# Substitutions in a minibinder against a YhcH/YjgK/YiaL family protein

The target is a YhcH/YjgK/YiaL family protein from Limosilactobacillus.

Target sequence: MIITSKDQVDRYKNLSKNLDQALDYIQQTKLEDFVDGESKEVCAGVKYSVFDYQAANGQPGAMFEQHQEWVDIHLIVKGTEQMAVTSKDLVTTTQPYDPDKDCALFVGQPKVVVTLHPGDMLIAFPEDIHQPGIELNDDVIRKAMIKVKVDF

Starting minibinder sequence: MKKTSYTLELENGQTLEVTIEEYEDFVLAIIRFRDGDKVKTIVFYWHSSYYPDIYVEGNYLYVGYYLKKTKIKLPPRKFRYDEKKRRFTIVR

A model of the two together, with the target as the first chain:
Amino acid sequence: MIITSKDQVDRYKNLSKNLDQALDYIQQTKLEDFVDGESKEVCAGVKYSVFDYQAANGQPGAMFEQHQEWVDIHLIVKGTEQMAVTSKDLVTTTQPYDPDKDCALFVGQPKVVVTLHPGDMLIAFPEDIHQPGIELNDDVIRKAMIKVKVDF
Amino acid sequence: MKKTSYTLELENGQTLEVTIEEYEDFVLAIIRFRDGDKVKTIVFYWHSSYYPDIYVEGNYLYVGYYLKKTKIKLPPRKFRYDEKKRRFTIVR
């Protein structure tokens, strides 16, 4: 995984074409221009949705997910979101990989717990077992959930 | 996108309008309530492998969810209306 900010994305370019296109779009778009309710296909292999929500995914370790076909970019636009990342050896599968959902689900021990502020982002690659929306508080979070098709 | 709506009524007479919006990758539970002449909104988010189970008991709002495939329910979050903050806040 990569934990970085919108202003530092140049450091992580040249990993894949689709990731570069997503990072370029994030860099060129003002943070405040990610508006609640927006859904957009930026280009082939890069799409996002923006929504306001209150976190309900439990305590750290309660609700891990993992994807195979898409990279997740969790960009925080407003509020504060806590996320966890872990590895396969620290978790128990609660739902095996479902190709229709591009998702497997787990519970277990976190390795990393991170708090993301406006402009911060977490990039979860296919190997990254991650939990978004940890119940830190009842504040409103605006998130841009960017999906990047795996091309590496 | 699939959309489902229903209404809940708290014991104190407050009405909550619940809308569930299912997307390919995620699902939202959108809860609207009146605050004077304004309508306020609370939104909850899950991966699309889950489905929201939003209900009330007395004056408490429960924000629950379950695995769609197995119907296994997970512990809900409990909320109460805070008169000072004019919003629903977590009850521990």

All structures and outcomes described here are computed predictions, not measurements.

## Candidate 1: L28D

L28, on the binder's third strand, rests against target F51, and the substitution puts an aspartate there. The L28D variant's predicted affinity sinks below that of the starting design.

D28 makes no lasting contact, and the salt bridge from binder D25 to target K47 disappears. A short, charged side chain is probably poor company for a phenyl ring, since it must shed water and gets no polar partner in return. The starting sequence remains the working design.

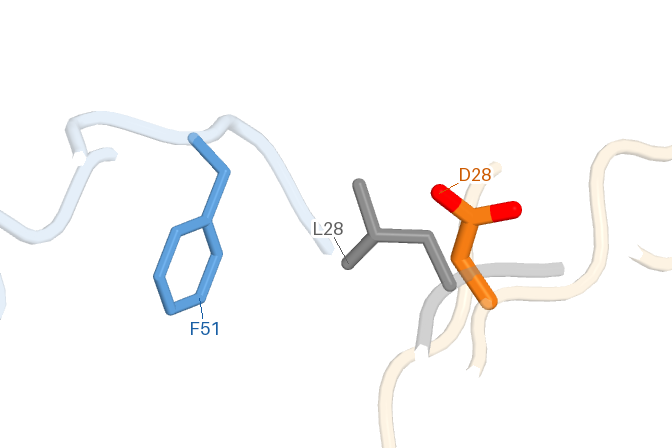
L28D beside target F51, with the old side chain in gray, the new one in orange and the target in blue. These views use one predicted model apiece and draw its polar contacts as dashes; the text goes by what most predictions agree on, which may be fewer bonds.

## Candidate 2: F88R

F88, on the binder's eighth strand, only grazes target Q54 and D138. For binding to the target, F88R is predicted to be harmful.

The variant cannot be placed reliably on the target, so there are no new contacts to interpret. The phenylalanine may support the binder's own fold in a way arginine cannot, but that is conjecture. F88 stays.

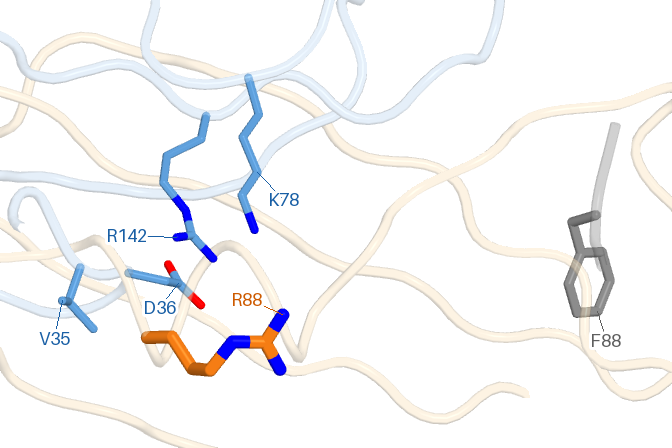
F88R, with the variant laid onto the earlier design's pose and target V35, D36, K78 and R142 drawn.

## Candidate 3: H47Y/S48E

Binder H47, on the fourth strand, lies against target E65 and C103, while S48 in the following loop brushes target K101. The H47Y/S48E variant is expected to bind far more weakly than the working design.

No trustworthy arrangement of the complex emerges. Tyrosine may be too large for the histidine's site, or glutamate may be repelled by nearby acidic target residues. The two effects cannot be separated, and neither substitution is kept.

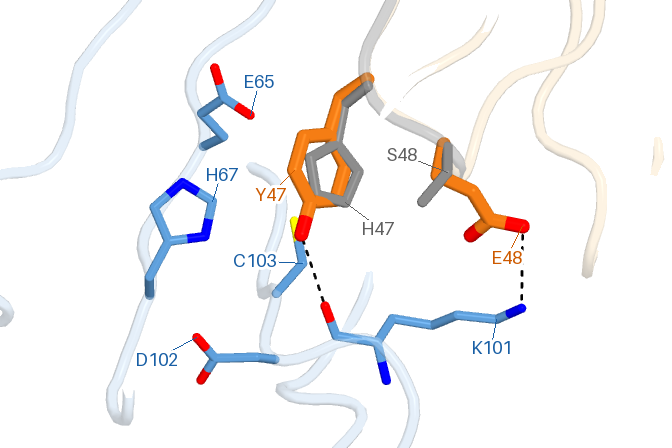
H47Y/S48E with target E65, H67, K101, D102 and C103.

## Candidate 4: S49N

S49 sits in a binder loop and hydrogen-bonds to target Q95. With asparagine in its place, modelled affinity falls below that of the working design.

N49 leans on target K101 and L105 and no longer bonds to Q95. The longer amide presumably cannot reproduce the geometry of the serine hydroxyl, and its new packing seems not to make up the difference. Serine is retained.

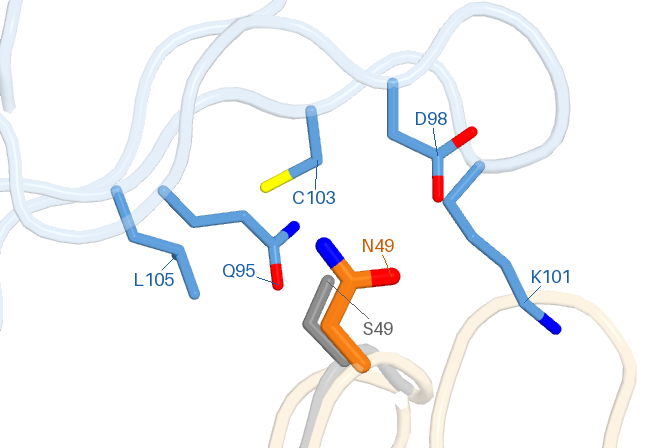
S49N among target Q95, D98, K101, C103 and L105.

## Candidate 5: Y50F/R77Q

Binder Y50, on the fifth strand, sits against target M63 and L105. Binder R77, on the seventh, touches target A56, hydrogen-bonds to the A55 backbone and forms a salt bridge with E135. Together, the substitutions are computed to hurt binding.

F50 keeps both of the tyrosine's partners, whereas Q77 is left with a glancing contact to target E135. Losing the arginine's charge and reach is the likelier cause, although the pair does not isolate it. Both substitutions are dropped.

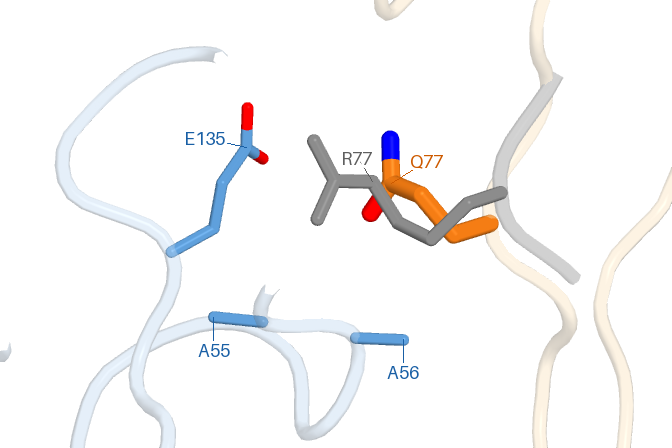
R77Q with target A55, A56 and E135.

## Candidate 6: S48A/R87Y

The binder's loop residue S48 lightly touches target K101, and R87, on its eighth strand, forms a salt bridge with target D138. The S48A/R87Y variant is predicted to bind more strongly than the working design.

A48 still only skims target K101, and Y87 trades the salt bridge for a faint contact with target Q54. Elsewhere, binder F26 gains packing against target M145. The local contacts do not explain the improvement, and neither substitution can take the credit alone. Both enter the working design.

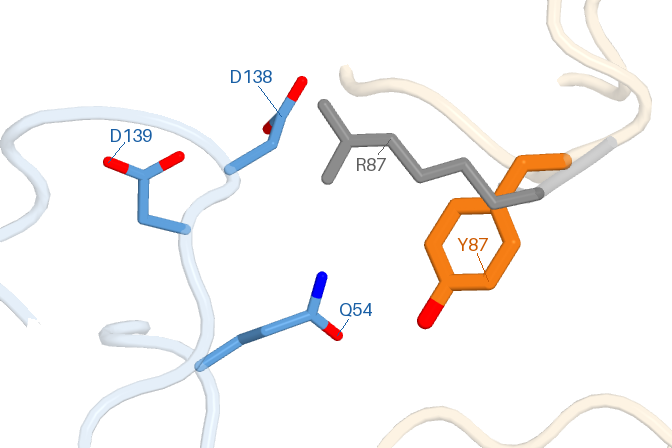
R87Y with target Q54, D138 and D139.

## Candidate 7: L28F

Binder L28, the third-strand residue in contact with target F51, now becomes phenylalanine. The L28F variant's predicted affinity rises above that of the working design.

F28 keeps the same partner. Binder Y45 gains a hydrogen bond to target K143, while binder F26 lets go of target S49. An aromatic ring plausibly covers F51 better than leucine does and settles the neighbouring side chains a little differently. L28F is carried forward.

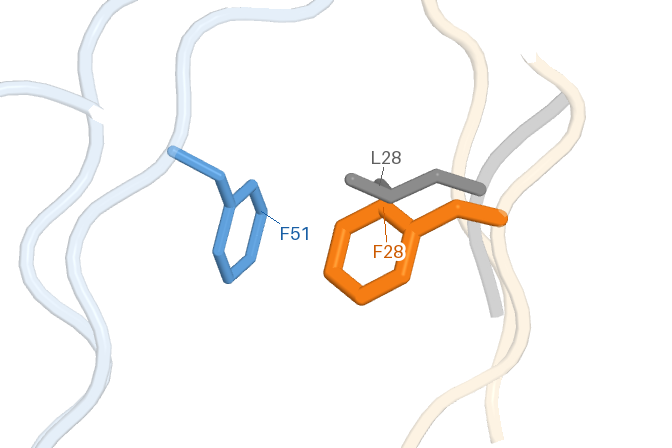
L28F beside target F51.

## Candidate 8: Y65A

Y65, on the binder's sixth strand, lies against target M63, and alanine removes its whole ring. For predicted binding, Y65A makes little difference.

A65 has no persistent contact, and binder W46 also parts from target M63. These contacts apparently contribute little, perhaps because binder Y50 still covers the methionine. With nothing clearly gained, the working design keeps Y65.

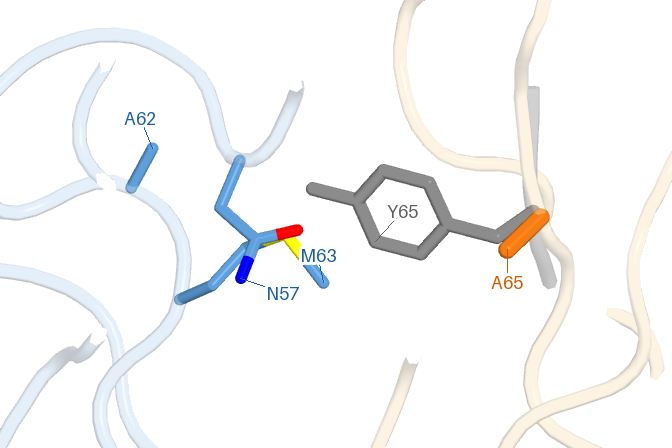
Y65A with target N57, A62 and M63.

## Candidate 9: L67I

Binder L67, also on the sixth strand, contacts target T94. Isoleucine has the same size but branches closer to the backbone. The L67I variant is expected to show stronger binding than the working design.

I67 reaches target T94, Q95 and L105. Binder I72 also meets target T94 and binder F79 meets target Q54, though binder W46 leaves target M63. Beta-branched residues suit strands, and this shape probably fits the target surface more closely. L67I joins S48A, R87Y and L28F in the working design.

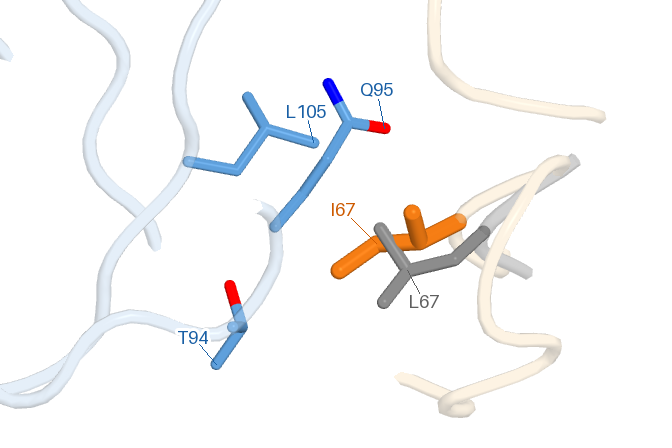
L67I with target T94, Q95 and L105.

## Candidate 10: R92K

R92, the binder's C-terminal residue, hydrogen-bonds to the backbone of target L136. Lysine preserves its positive charge. The R92K variant's computed affinity drops below that of the working design.

K92 finds no stable partner. Other contacts shift both ways: binder Y87 gains a hydrogen bond to target Q54, for example, while binder F26 loses target F51. Charge alone seems insufficient here, and arginine's longer reach and multiple donors may be what secure the chain end. R92 stays.

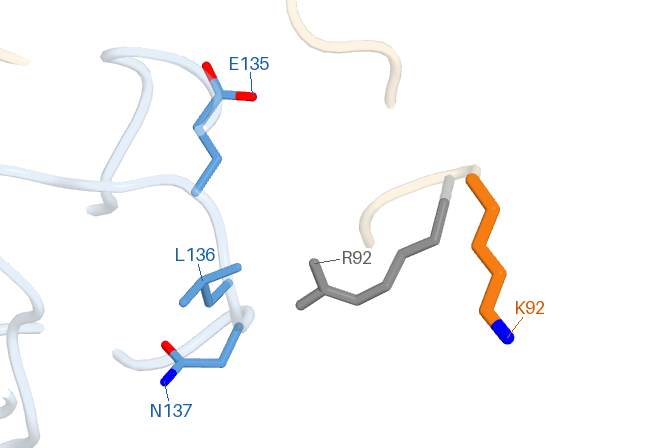
R92K near target E135, L136 and N137.

## Candidate 11: V43I/R92E

Binder V43, on the fourth strand, touches target Y53 and pairs backbone to backbone with target Q54. Binder R92 holds the backbone of target L136. V43I/R92E is predicted to be detrimental to binding.

I43 preserves the valine's contacts and adds backbone hydrogen bonding with target Q54, but E92 has no steady hold on the target. Since lysine loses the same bond and also fares worse, removing R92 is the likelier culprit, though V43I is not tested alone. Neither is adopted.

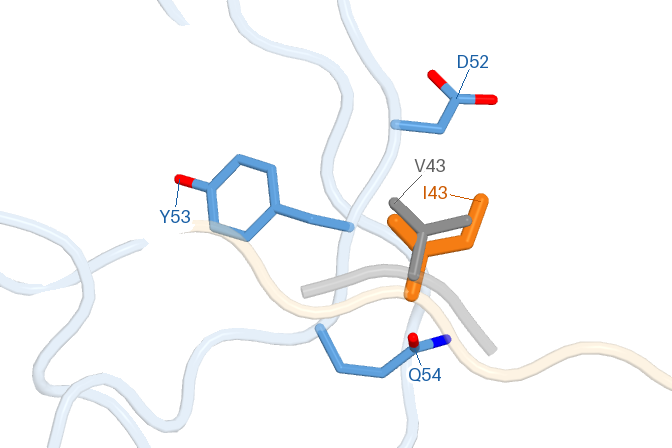
V43I with target D52, Y53 and Q54.

## Candidate 12: R77Y

In the working design, binder R77 lies along target A56, G58 and E135, making a salt bridge with the glutamate. The R77Y variant is expected to bind more weakly than the working design.

Y77 covers target A56, N57 and G58 and hydrogen-bonds to the G58 backbone, but gives up E135. The hydrogen bonds from binder W46 to target N57 and from the binder I90 backbone to target D138 also go. As with glutamine earlier, a neutral residue seems unable to replace the charge pair, even when it packs well. Arginine remains.

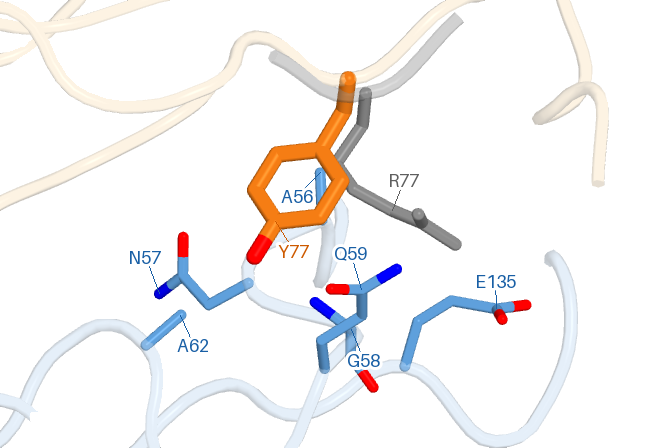
R77Y with target A56, N57, G58 and E135.

## Candidate 13: F28W

Binder F28 rests on target F51, and tryptophan enlarges the aromatic surface at this position. The F28W variant's modelled affinity sinks far below that of the working design.

W28 still touches target F51, but binder F26 no longer does. Farther away, binder K69 and I72 lose their packing against target D98 and T94, respectively. The indole may crowd out F26 and shift the binder, suggesting that phenylalanine is near the size limit. F28 is kept.

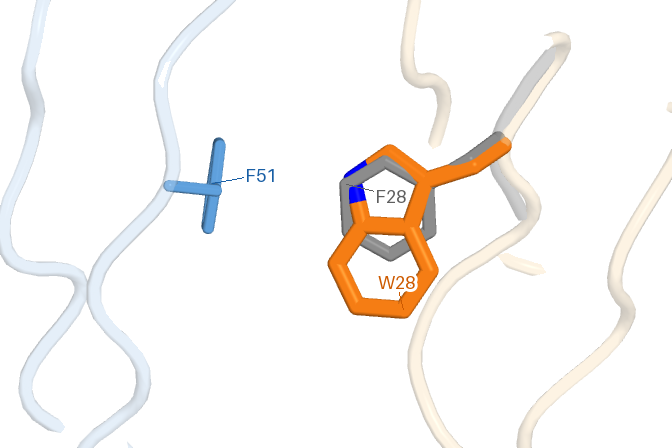
F28W beside target F51.

## Candidate 14: F28L/G64I

This candidate returns binder F28, the partner of target F51, to leucine. It also puts isoleucine at G64, a position on the binder's sixth strand with no regular target contact. The combination is computed to impair binding.

Neither new side chain engages the target steadily. Binder Y45 loses the hydrogen bond to target K143 that arrived with F28, and binder F26 loses target M145. Undoing L28F could account for the result, but added bulk at a glycine may also strain the fold. The working design is unchanged.

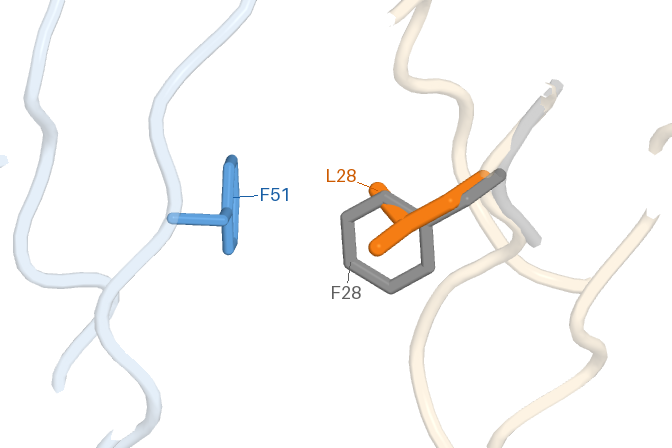
F28L beside target F51.

## Candidate 15: H47K

Binder H47, on the fourth strand, now nestles against target K101 and C103. The H47K variant is predicted to bind much more weakly than the working design.

The new lysine reaches target E65, H67 and C103, but brings its positive charge close to target K147. Binder F26 also loses target F51, and binder F79 loses target Q54. Repulsion probably outweighs any benefit from the nearby glutamate. Taken with H47Y/S48E, this suggests a site suited to a compact, largely neutral ring. H47 stays.

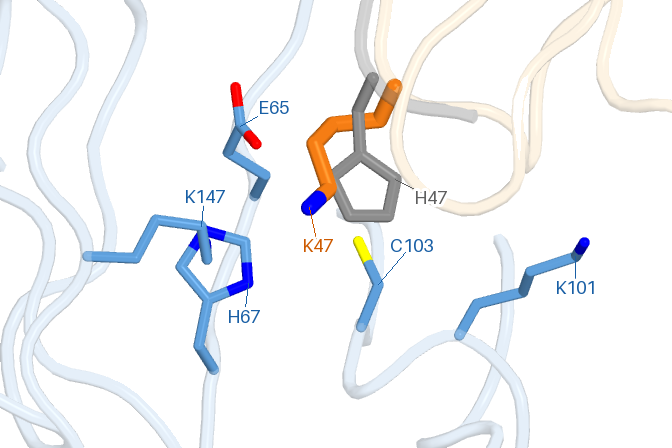
H47K among target E65, H67, K101, C103 and K147.

## Candidate 16: Y45Q

Binder Y45, on the fourth strand, lies across target F51 and Y53 and hydrogen-bonds to target K143. The Y45Q variant's predicted affinity stays about level with that of the working design.

Q45 still contacts both rings but lacks the hydrogen bond. Glutamine can apparently cover enough of this surface, and the bond to K143 seems dispensable, which also makes it a doubtful explanation for the benefit of L28F. The working design retains Y45.

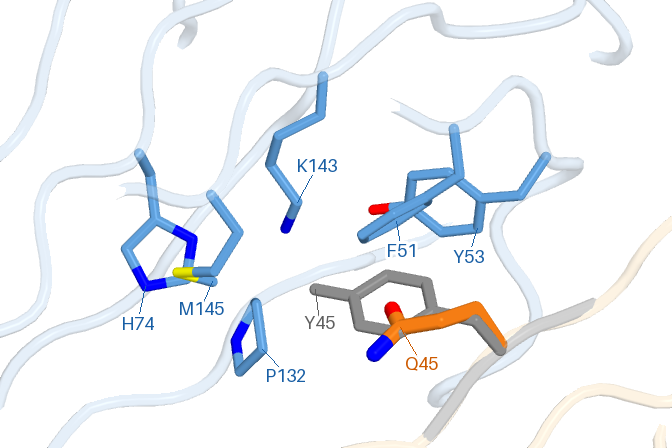
Y45Q with target F51, Y53, K143 and M145.

## Candidate 17: Y50D/I72A

Binder Y50 covers target M63 and L105, while I72, in a binder loop, touches target T94. For binding to the target, Y50D/I72A is predicted to be severely harmful.

D50 scarcely reaches either of the tyrosine's partners, and A72 falls out of contact. Binder W46 and I90 also lose their hydrogen bonds to target N57 and D138, respectively. Replacing a ring with a carboxylate beside a hydrophobic patch is probably costly, although the share due to I72A is unknown. Neither substitution is kept.

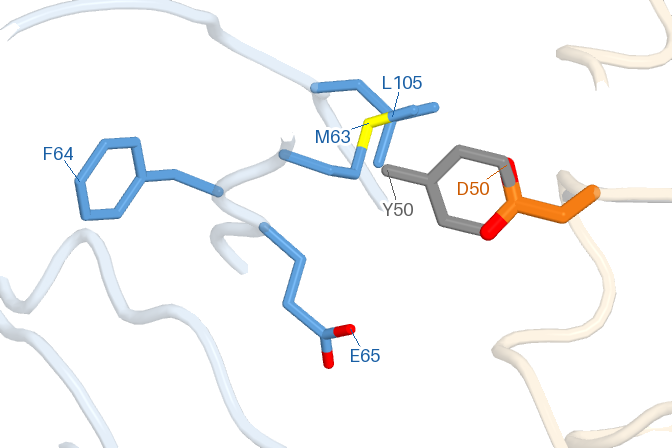
Y50D with target M63, F64, E65 and L105.

## The final design and what the target wants

The best design overall is candidate 9, which carries L28F/S48A/L67I/R87Y. It is predicted to bind far better than the starting design, and its interface is modelled with confidence.

Final sequence: MKKTSYTLELENGQTLEVTIEEYEDFVFAIIRFRDGDKVKTIVFYWHASYYPDIYVEGNYLYVGYYIKKTKIKLPPRKFRYDEKKRYFTIVR

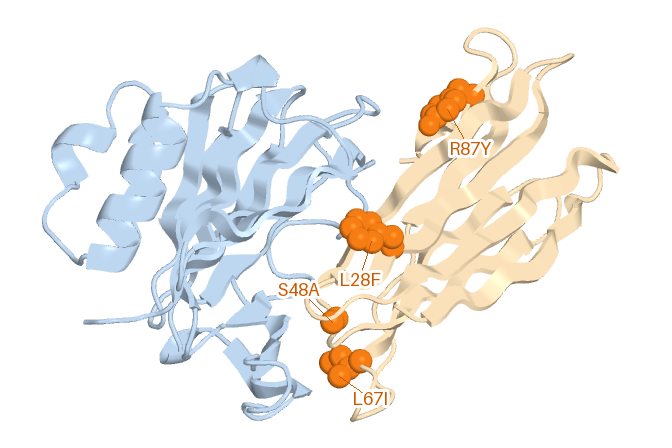
The whole final complex, with the target in pale blue, the binder in pale orange and the side chains that differ from the start as orange spheres.

The predictions favor a binder whose fourth strand pairs with the backbone of target Q54 through V43, with well-fitted hydrophobic side chains around it. Against target F51, they favor phenylalanine at binder position 28, alongside F26: leucine does less well, aspartate is unfavorable and tryptophan appears too large. Against target T94, Q95 and L105, isoleucine is preferred to leucine at binder position 67. An aromatic ring at binder position 50 appears to suit target M63 and L105, though that evidence comes from paired substitutions.

Among the binder's polar positions, the predictions favor arginine at 77 for target E135, arginine at 92 for the backbone of target L136, histidine at 47 beside target C103, and serine over asparagine at 49. Binder A48 and Y87 help as a pair, and F88 is worth keeping over arginine, in both cases for reasons the contacts leave unclear. Binder positions 45 and 65 are more forgiving, accepting glutamine and alanine, respectively. The changes to avoid, on these predictions, are carboxylates facing the hydrophobic patches, a positive charge near target K147, excess bulk beside target F51, and replacement of binder R77 or R92.